Nanobody mutants against an HPt domain-containing protein

The target was an HPt domain-containing protein from Thermodesulfobacteriota.

Target sequence: MADLQWNRDFALEQTGGDEELLEELLELFTISSAGDLEELKAAVAAEDPEEVIKAAHSIKGASASLGIEAIRELALAMEEDARQGSIGVARSRLAELEDLLALVQRI

Starting nanobody, numbered sequentially rather than by an antibody scheme: EVQLVESGGGLVQPGRSLTLSCAASGSIFSPPVDGWYRQAPGKQRELVAAIAGERTLYADSVKGRFTISRDNAKNSIYLQMNSLRPEDTALYYCARYPAENLLVIYWGQGTQVTVSS

The two are predicted to dock like this:
Amino acid sequence: MADLQWNRDFALEQTGGDEELLEELLELFTISSAGDLEELKAAVAAEDPEEVIKAAHSIKGASASLGIEAIRELALAMEEDARQGSIGVARSRLAELEDLLALVQRI
Amino acid sequence: EVQLVESGGGLVQPGRSLTLSCAASGSIFSPPVDGWYRQAPGKQRELVAAIAGERTLYADSVKGRFTISRDNAKNSIYLQMNSLRPEDTALYYCARYPAENLLVIYWGQGTQVTVSS
């Protein structure tokens, strides 16, 4: 079973212990990351490293702020590869990212 | 840096409509998450609606009555409020979240909506 490696204690600490705010931020992450995933799929299909950088950077930052380590690490790998002009990591691991993002919807 | 200015609040009778506007300054190349929150006296602030790209999220209490929209060309966020009820009375804030860090929230000053006979 895929594992988000979610650091809930870190995320909750970032909200000042506000559990309701944390829940709201997770919902906002879900709708934001769904849009970023669509952009990432389009960028891979177009073989456009610059667009991969933009989408991966956004997913990386949002997941980092909420302590979702598996998504952050994967997005970082995609971003670093794209900065070198390659979309190979994004192409090969896109399905893995999609599965991880679906897991966030289940808390 | 992003600045947000709300407008459109006021005193209205139950059943009427209002449109809230939020003018944002500063460009974000990646589309941000934008939202409307409200806080009634003596209550906690609650999320009313959010928008990211074509995706929207609404609080259950406003579904079917309120619509959030965004005009990227004008860098403006709107909340259409129909069938207003006294329990919708609150200070309404727009908020903008940078996509790369959802913990950085830019807030407006708020606009008052009062629904009363």
């Amino acid at each position: 079973m895929a594992d988000l490696q979610w650091n809930r204690d870190f995320a909750l600490e970032q909200t000042g212990g506000d559990e309701e705010l944390l829940e709201e931020l997770l919902e906002l992450f879900t709708i934001s990351s769904a849009g970023d995933l669509e952009e990432l799929k389009a960028a891979v299909a177009a073989e456009d490293p610059e667009e991969v950088i933009k989408a991966a950077h956004s997913i990386k930052g949002a997941s980092a702020s909420l302590g979702i380590e598996a998504i952050r690490e994967l997005a970082l790998a995609m971003e670093e590869d794209a900065r070198q002009g390659s979309i190979g990591v994004a192409r090969s691991r896109l399905a893995e990212l999609e599965d991880l993002l679906a897991l966030v919807q289940r808390i | 840096e992003v600045q947000l200015v709300e407008s459109g609040g006021g005193l209205v009778q139950p059943g009427r409509s209002l449109t809230l506007s939020c003018a944002a300054s500063g460009s974000i190349f990646s589309p941000p998450v934008d939202g409307w929150y409200r806080q009634a006296p003596g209550k906690q602030r609650e999320l009313v609606a959010a928008i990211a790209g074509e995706r929207t999220l609404y609080a259950d209490s406003v579904k079917g009555r309120f619509t959030i929209s965004r005009d990227n060309a004008k860098n403006s966020i709107y909340l259409q409020m129909n069938s207003l009820r006294p329990e919708d009375t609150a200070l309404y804030y727009c908020a903008r979240y940078p996509a790369e860090n959802l913990l950085v929230i830019y807030w407006g000053q708020g606009t008052q909506v009062t629904v009363s006979s």

Every structure and binding effect described here was predicted by computation, not measured.

1. The starting nanobody served as the first template and received P31D and V33L in CDR1. Pro31 had no stable contact with the target, while Val33 rested against target Leu28 and Ser32. The mutant came out level in the prediction, and the template was kept. Leu33 touched target Leu28 and Ile31, Asp31 sat near the like charges of target Asp36 and Glu39, and binder Glu100 lost its backbone hydrogen bond to target Ala62. The effects of the two mutations could not be separated.

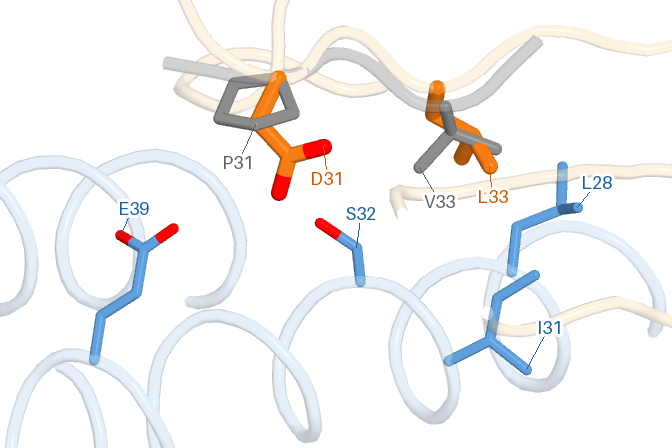
V33L and P31D, with old side chains in gray, new ones in orange, and target Leu28, Ile31, Ser32 and Glu39 in blue. Dashes in these pictures mark polar contacts in a single prediction; some don't hold up in repeat predictions, and the text doesn't count them.

2. F29Y in CDR1 was paired with A52S in CDR2. Binder Phe29 had no lasting target contact, and Ala52 lay against target Ile31. The calculation had no real preference, so neither mutation was retained. Tyr29 found no partner and Ser52 still met Ile31, suggesting that the added hydroxyl groups changed little.

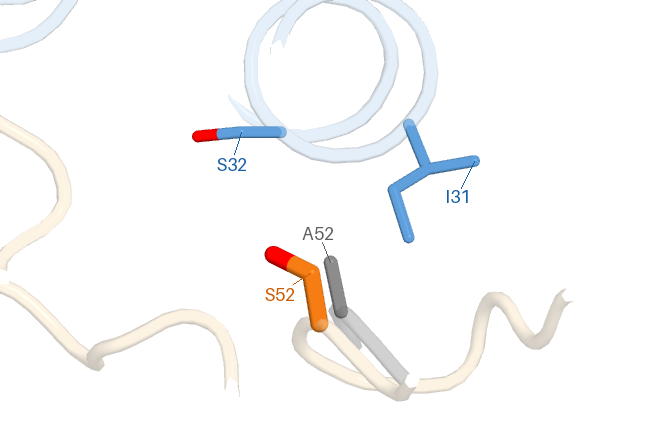
A52S beside target Ile31 and Ser32.

3. L103H replaced a CDR3 leucine that packed against target Gln14 and Ser65. It was strongly disfavored by the calculation and was dropped. The mutant could not be placed reliably on the target, so its contacts were unknown. A flat, polar imidazole was probably a poor substitute for leucine's aliphatic surface.

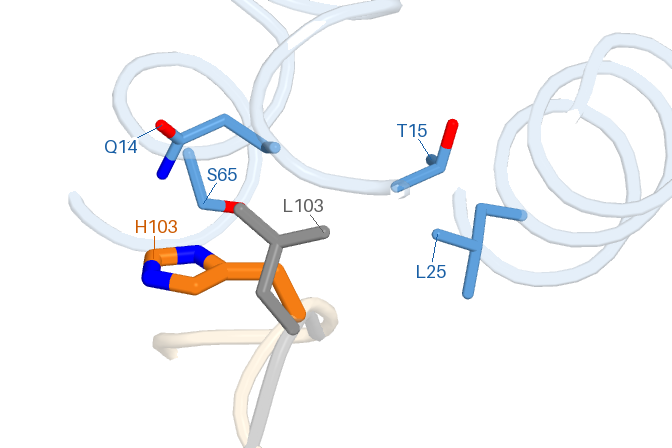
L103H with target Gln14, Thr15, Leu25 and Ser65.

4. L102Q altered the neighboring CDR3 leucine, which sat on target Phe29 and Ala62. This mutant came out behind the template in the prediction. No trustworthy binding geometry emerged, but burying an amide against nonpolar side chains would likely cost hydrogen bonds to water without replacing them.

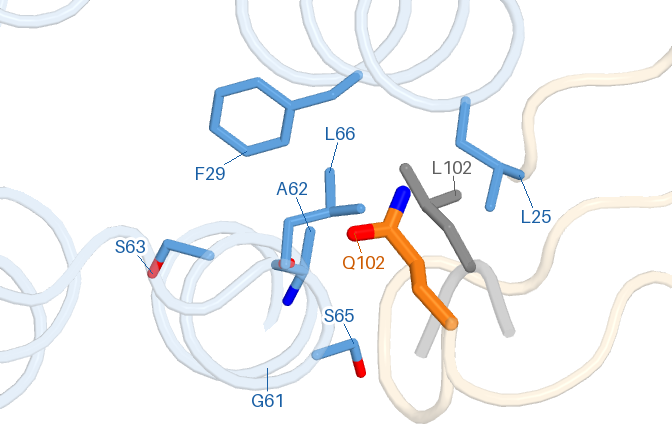
L102Q among target residues including Leu25, Phe29, Ala62 and Leu66.

5. N101V changed a CDR3 asparagine that only grazed target Gly61, Ala62 and Ser65. The calculation disfavored it, and the template stood. The mutant's placement was uncertain, and such light contacts did not explain the loss. Asparagine adopts backbone angles that are difficult for valine, so the loop's shape may have suffered.

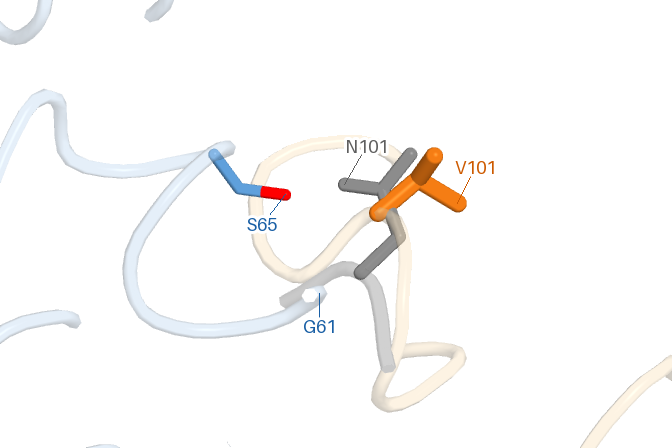
N101V near target Gly61 and Ser65.

6. F29A in CDR1 came together with A50F in CDR2. Binder Phe29 lacked a steady partner, while Ala50 lightly brushed target Leu28 and Ile31. The pair fell far behind in the prediction and was discarded, with no dependable model of the complex. A phenyl ring at position 50 may have crowded the target helix, although neither mutation was tested alone.

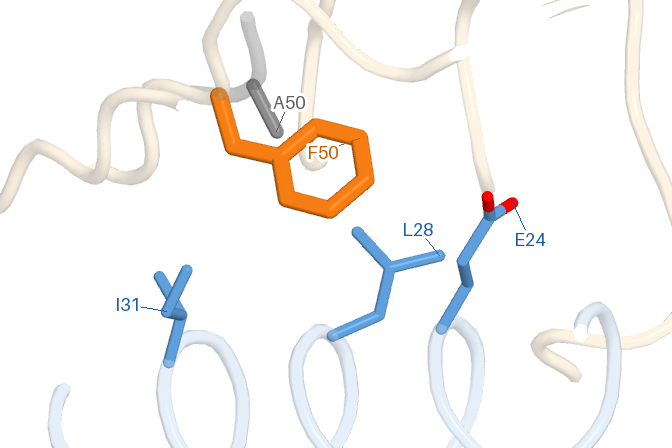
A50F with target Glu24, Leu28 and Ile31.

7. F29L changed only that CDR1 phenylalanine, which had no regular contact with the target. The prediction was essentially unchanged, as was the template. Leu29 made no stable contact either, so the aromatic ring appeared dispensable.

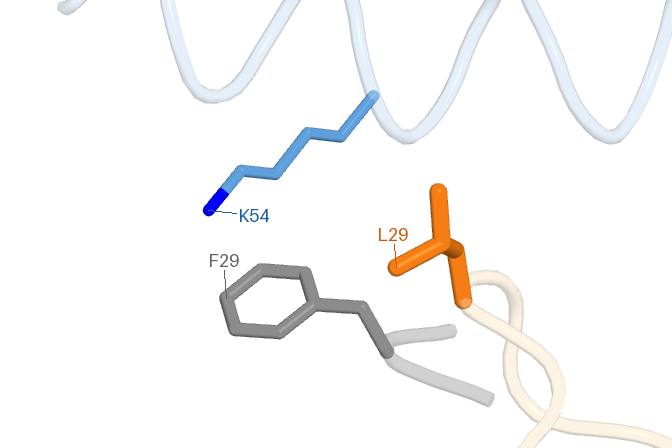
F29L near target Lys54.

8. I51Y and R55Q were combined in CDR2. Ile51 had only marginal contact with target Ile31, whereas Arg55 lay along target Ile31 and Ala34 and formed a salt bridge with Glu38. The calculation heavily disfavored this mutant, which was set aside without a reliable pose. Either the bulky tyrosine or the loss of arginine's contacts could have been responsible.

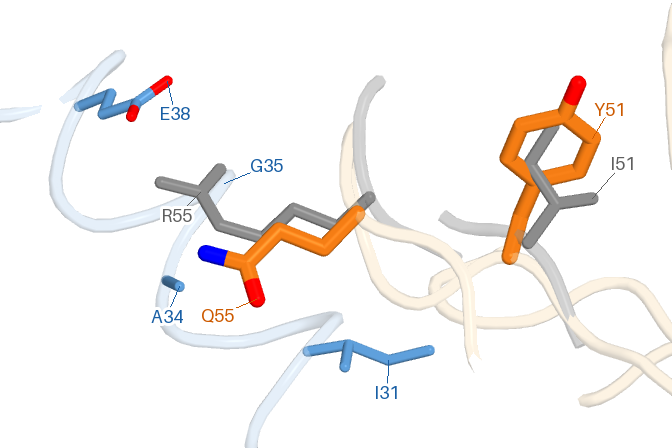
R55Q and I51Y laid onto the template's pose, with target Ile31, Ala34, Gly35 and Glu38.

9. L102M exchanged the CDR3 leucine on target Phe29 and Ala62 for methionine. The mutant roughly tied with the template in the prediction and was not adopted. Met102 kept both contacts, reached target Leu28 and made a backbone hydrogen bond to target Ser65. A flexible hydrophobic chain apparently did leucine's job, though the extra contacts brought no computed advantage.

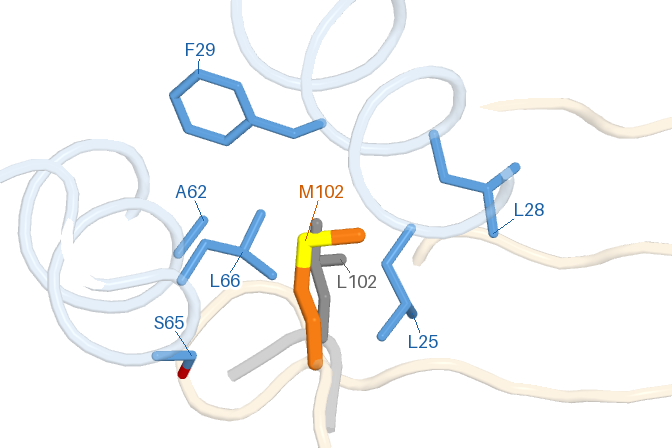
L102M among target Leu25, Leu28, Phe29, Ala62, Ser65 and Leu66.

10. L102V put valine in place of the same leucine, the partner of target Phe29 and Ala62. In the prediction it came out behind, leaving the template in place. Its contacts could not be assigned with confidence. Together with the glutamine and methionine results, this suggested that the position needed both nonpolar character and enough reach.

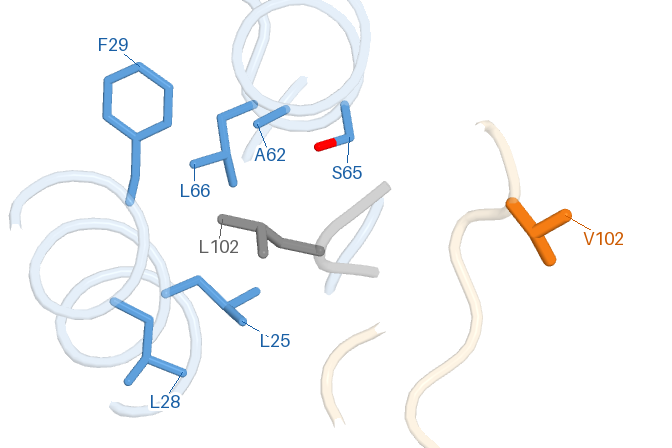
L102V superimposed on the template's pose, with target residues including Leu28, Phe29 and Ala62.

11. V33W introduced tryptophan where the CDR1 valine met target Leu28 and Ser32. The mutation was disfavored by the calculation and left out. No convincing complex was obtained. Since leucine had been tolerated here alongside P31D, the much larger indole probably exceeded the available room.

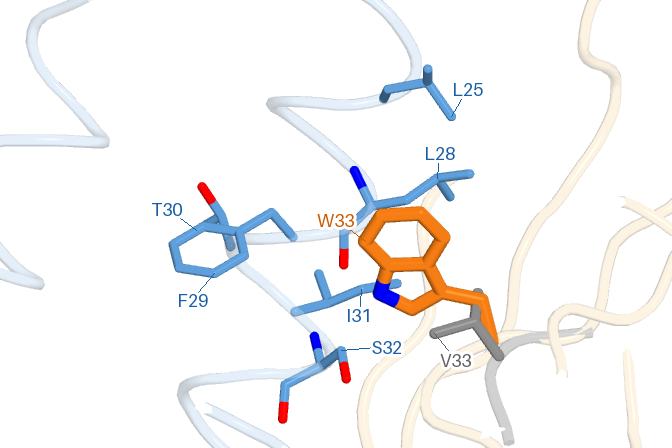
V33W laid onto the template's pose, with target residues including Leu28, Ile31 and Ser32.

12. F29W enlarged the CDR1 phenylalanine that had no consistent target partner. The calculation neither favored nor disfavored it, and the template remained. Trp29 did pack against target His57, but that contact seemed to add little.

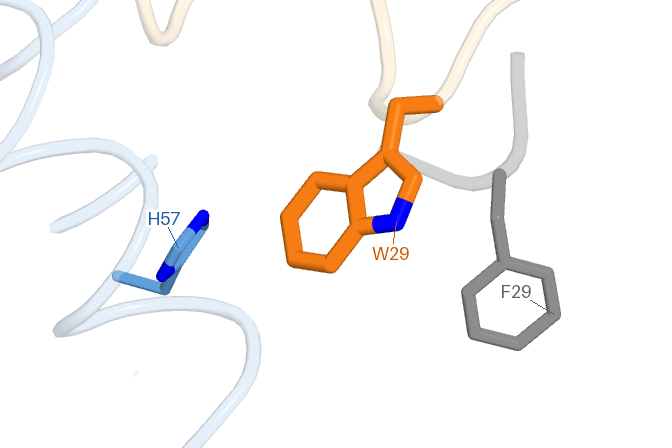
F29W beside target His57, with the template laid onto the mutant's pose.

13. L57H replaced a CDR2 leucine that leaned on target Glu27. The mutant came out behind in the prediction and was not kept. Its pose was unresolved. Leucine may have covered the nonpolar stem of the glutamate better than histidine could, since even a charged residue offers carbon atoms to pack against.

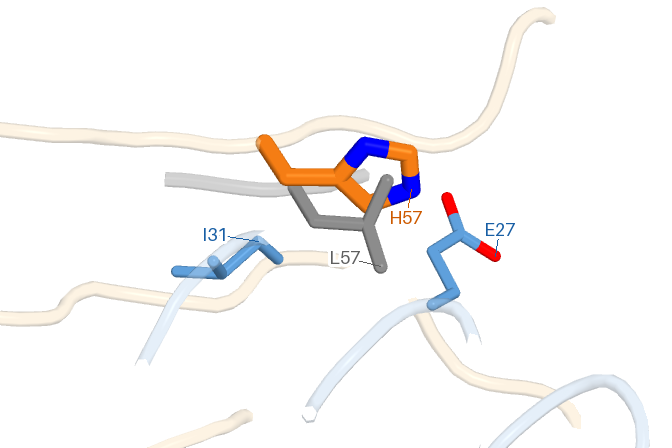
L57H with target Glu27 and Ile31.

14. S30G removed a CDR1 side chain that just skimmed target Lys54. This mutant came out ahead in the prediction and became the template. Gly30 had no stable target contact itself, but binder Phe29 and Glu100 now packed against target His57, and binder Leu57 reached target Ile31. Glycine's backbone freedom may have let the loop, and the nanobody with it, settle differently.

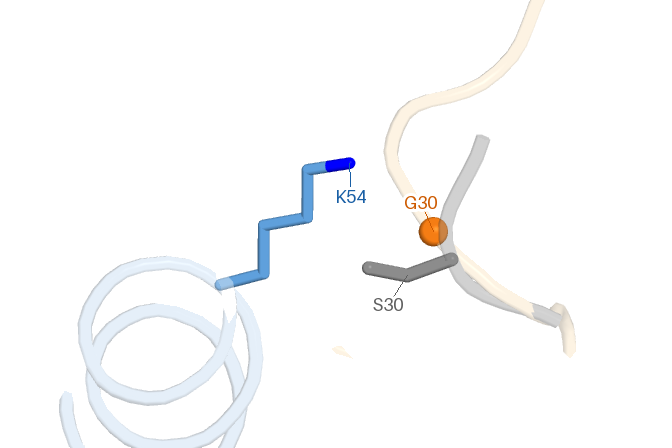
S30G near target Lys54.

15. R55E reversed the charge of the CDR2 arginine, which in this template touched target Ile31 and Ala34 but no longer bridged to Glu38. The predicted outcome was about even, so Arg55 stayed. Glu55 preserved both packing contacts, while binder Glu100 lost its packing on target His57. Positive charge thus seemed unnecessary here, which cast suspicion on I51Y in mutant 8, although the templates differed.

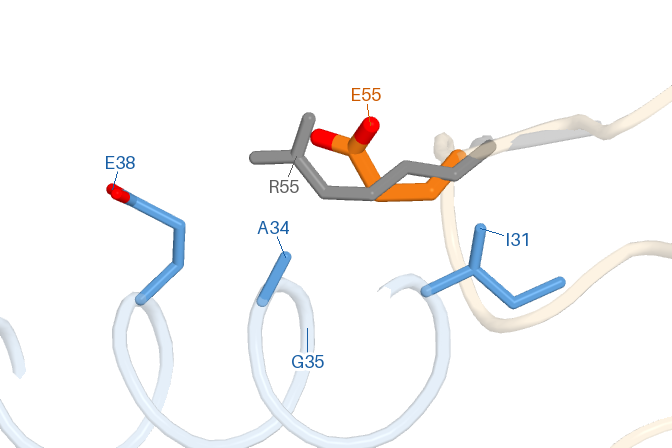
R55E with target Ile31, Ala34, Gly35 and Glu38.

16. A99Y placed tyrosine at a CDR3 alanine in faint contact with target Ser32, Ser58 and Ala62. The calculation disfavored it by a wide margin, and it went no further. No reliable arrangement was found. The alanine probably faced a narrow space with no room for a phenol ring.

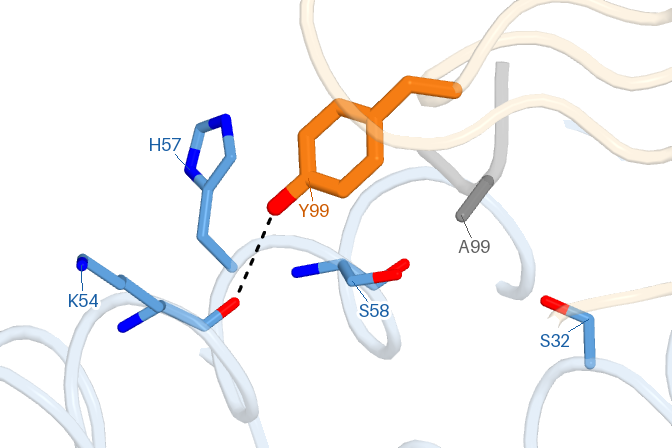
A99Y among target Ser32, Lys54, His57 and Ser58.

17. F29K in CDR1 was joined by I105V in CDR3. Binder Phe29 now lay against target His57, while Ile105 had no persistent target contact. The calculation favored the pair, and both joined S30G in the template. Neither new side chain held a steady contact, but binder Glu100 switched from packing against target His57 to hydrogen bonding with it. That bond may have helped, though neither mutation could be credited alone.

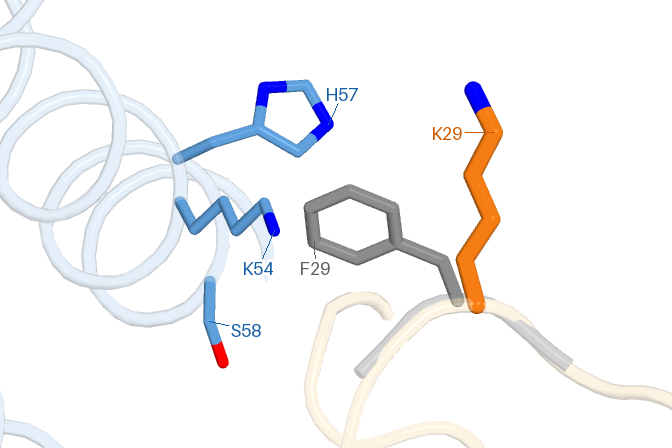
F29K with target Lys54, His57 and Ser58.

18. Y97R changed a CDR3 tyrosine that rested on target Leu28. The mutant came out far ahead in the prediction and was carried forward. Arg97 still packed against Leu28 and added a salt bridge to target Glu24, which also gained a hydrogen bond from binder framework Tyr37. Binder Val33 lost contact with target Ser32, as did binder Leu102 with target Ala62. Arginine likely suited the site because its stem covered the leucine while its charged tip met the nearby acid.

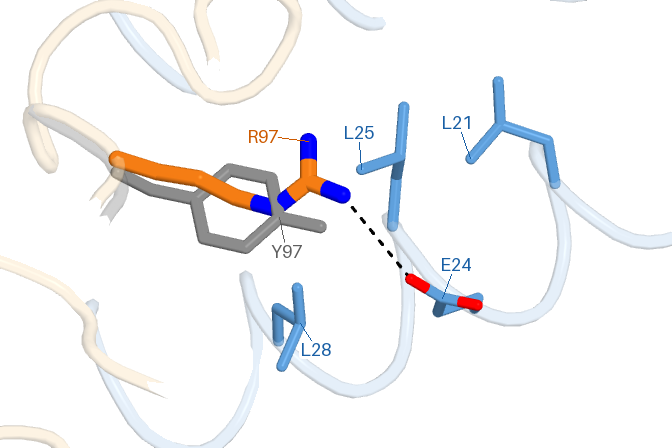
Y97R with target Leu21, Glu24, Leu25 and Leu28.

The best design overall was mutant 18, carrying F29K, S30G, Y97R and I105V. The calculation strongly favored it over the starting nanobody, and its interface was modelled with confidence.

Final sequence: EVQLVESGGGLVQPGRSLTLSCAASGSIKGPPVDGWYRQAPGKQRELVAAIAGERTLYADSVKGRFTISRDNAKNSIYLQMNSLRPEDTALYYCARRPAENLLVVYWGQGTQVTVSS

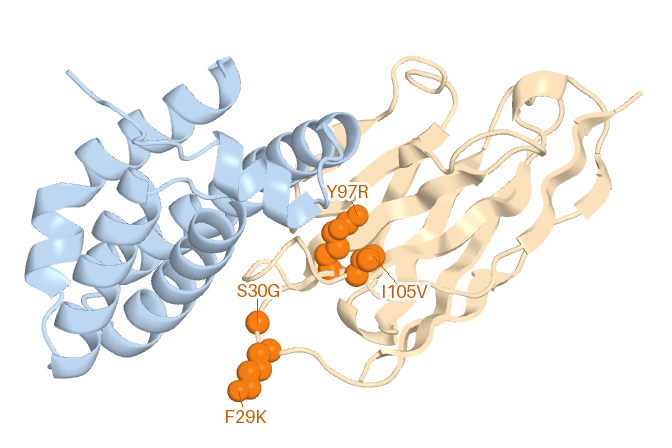
The whole final complex, with the target in pale blue, the binder in pale orange and the side chains that differ from the start as orange spheres.

Against this target, the predictions favored nonpolar packing on the helices, flanked by well-placed polar partners. The largest gain came from binder Arg97 pairing with target Glu24, which framework Tyr37 and Leu47 also contacted. Binder Glu100 hydrogen bonded to target His57 and, backbone to backbone, to Ala62. Binder position 102, over target Leu28 and Phe29, did best with a long hydrophobic chain, either leucine or methionine. Leucine was preferred to histidine at binder position 103, against target Gln14, Leu25 and Ser65, and at binder position 57, against target Glu27 and Ile31.

Modest side chains suited binder position 33, on target Leu28, and position 52, on target Ile31, while position 55 accepted a long chain of either charge. Away from the main contacts, the calculation favored glycine at binder position 30, and Lys29 together with Val105. The predictions argued against glutamine or valine at binder position 102, valine in place of Asn101, and large aromatics at 33 and 99, and possibly at 50 and 51. Light contact with the target was no guarantee of room for a larger side chain.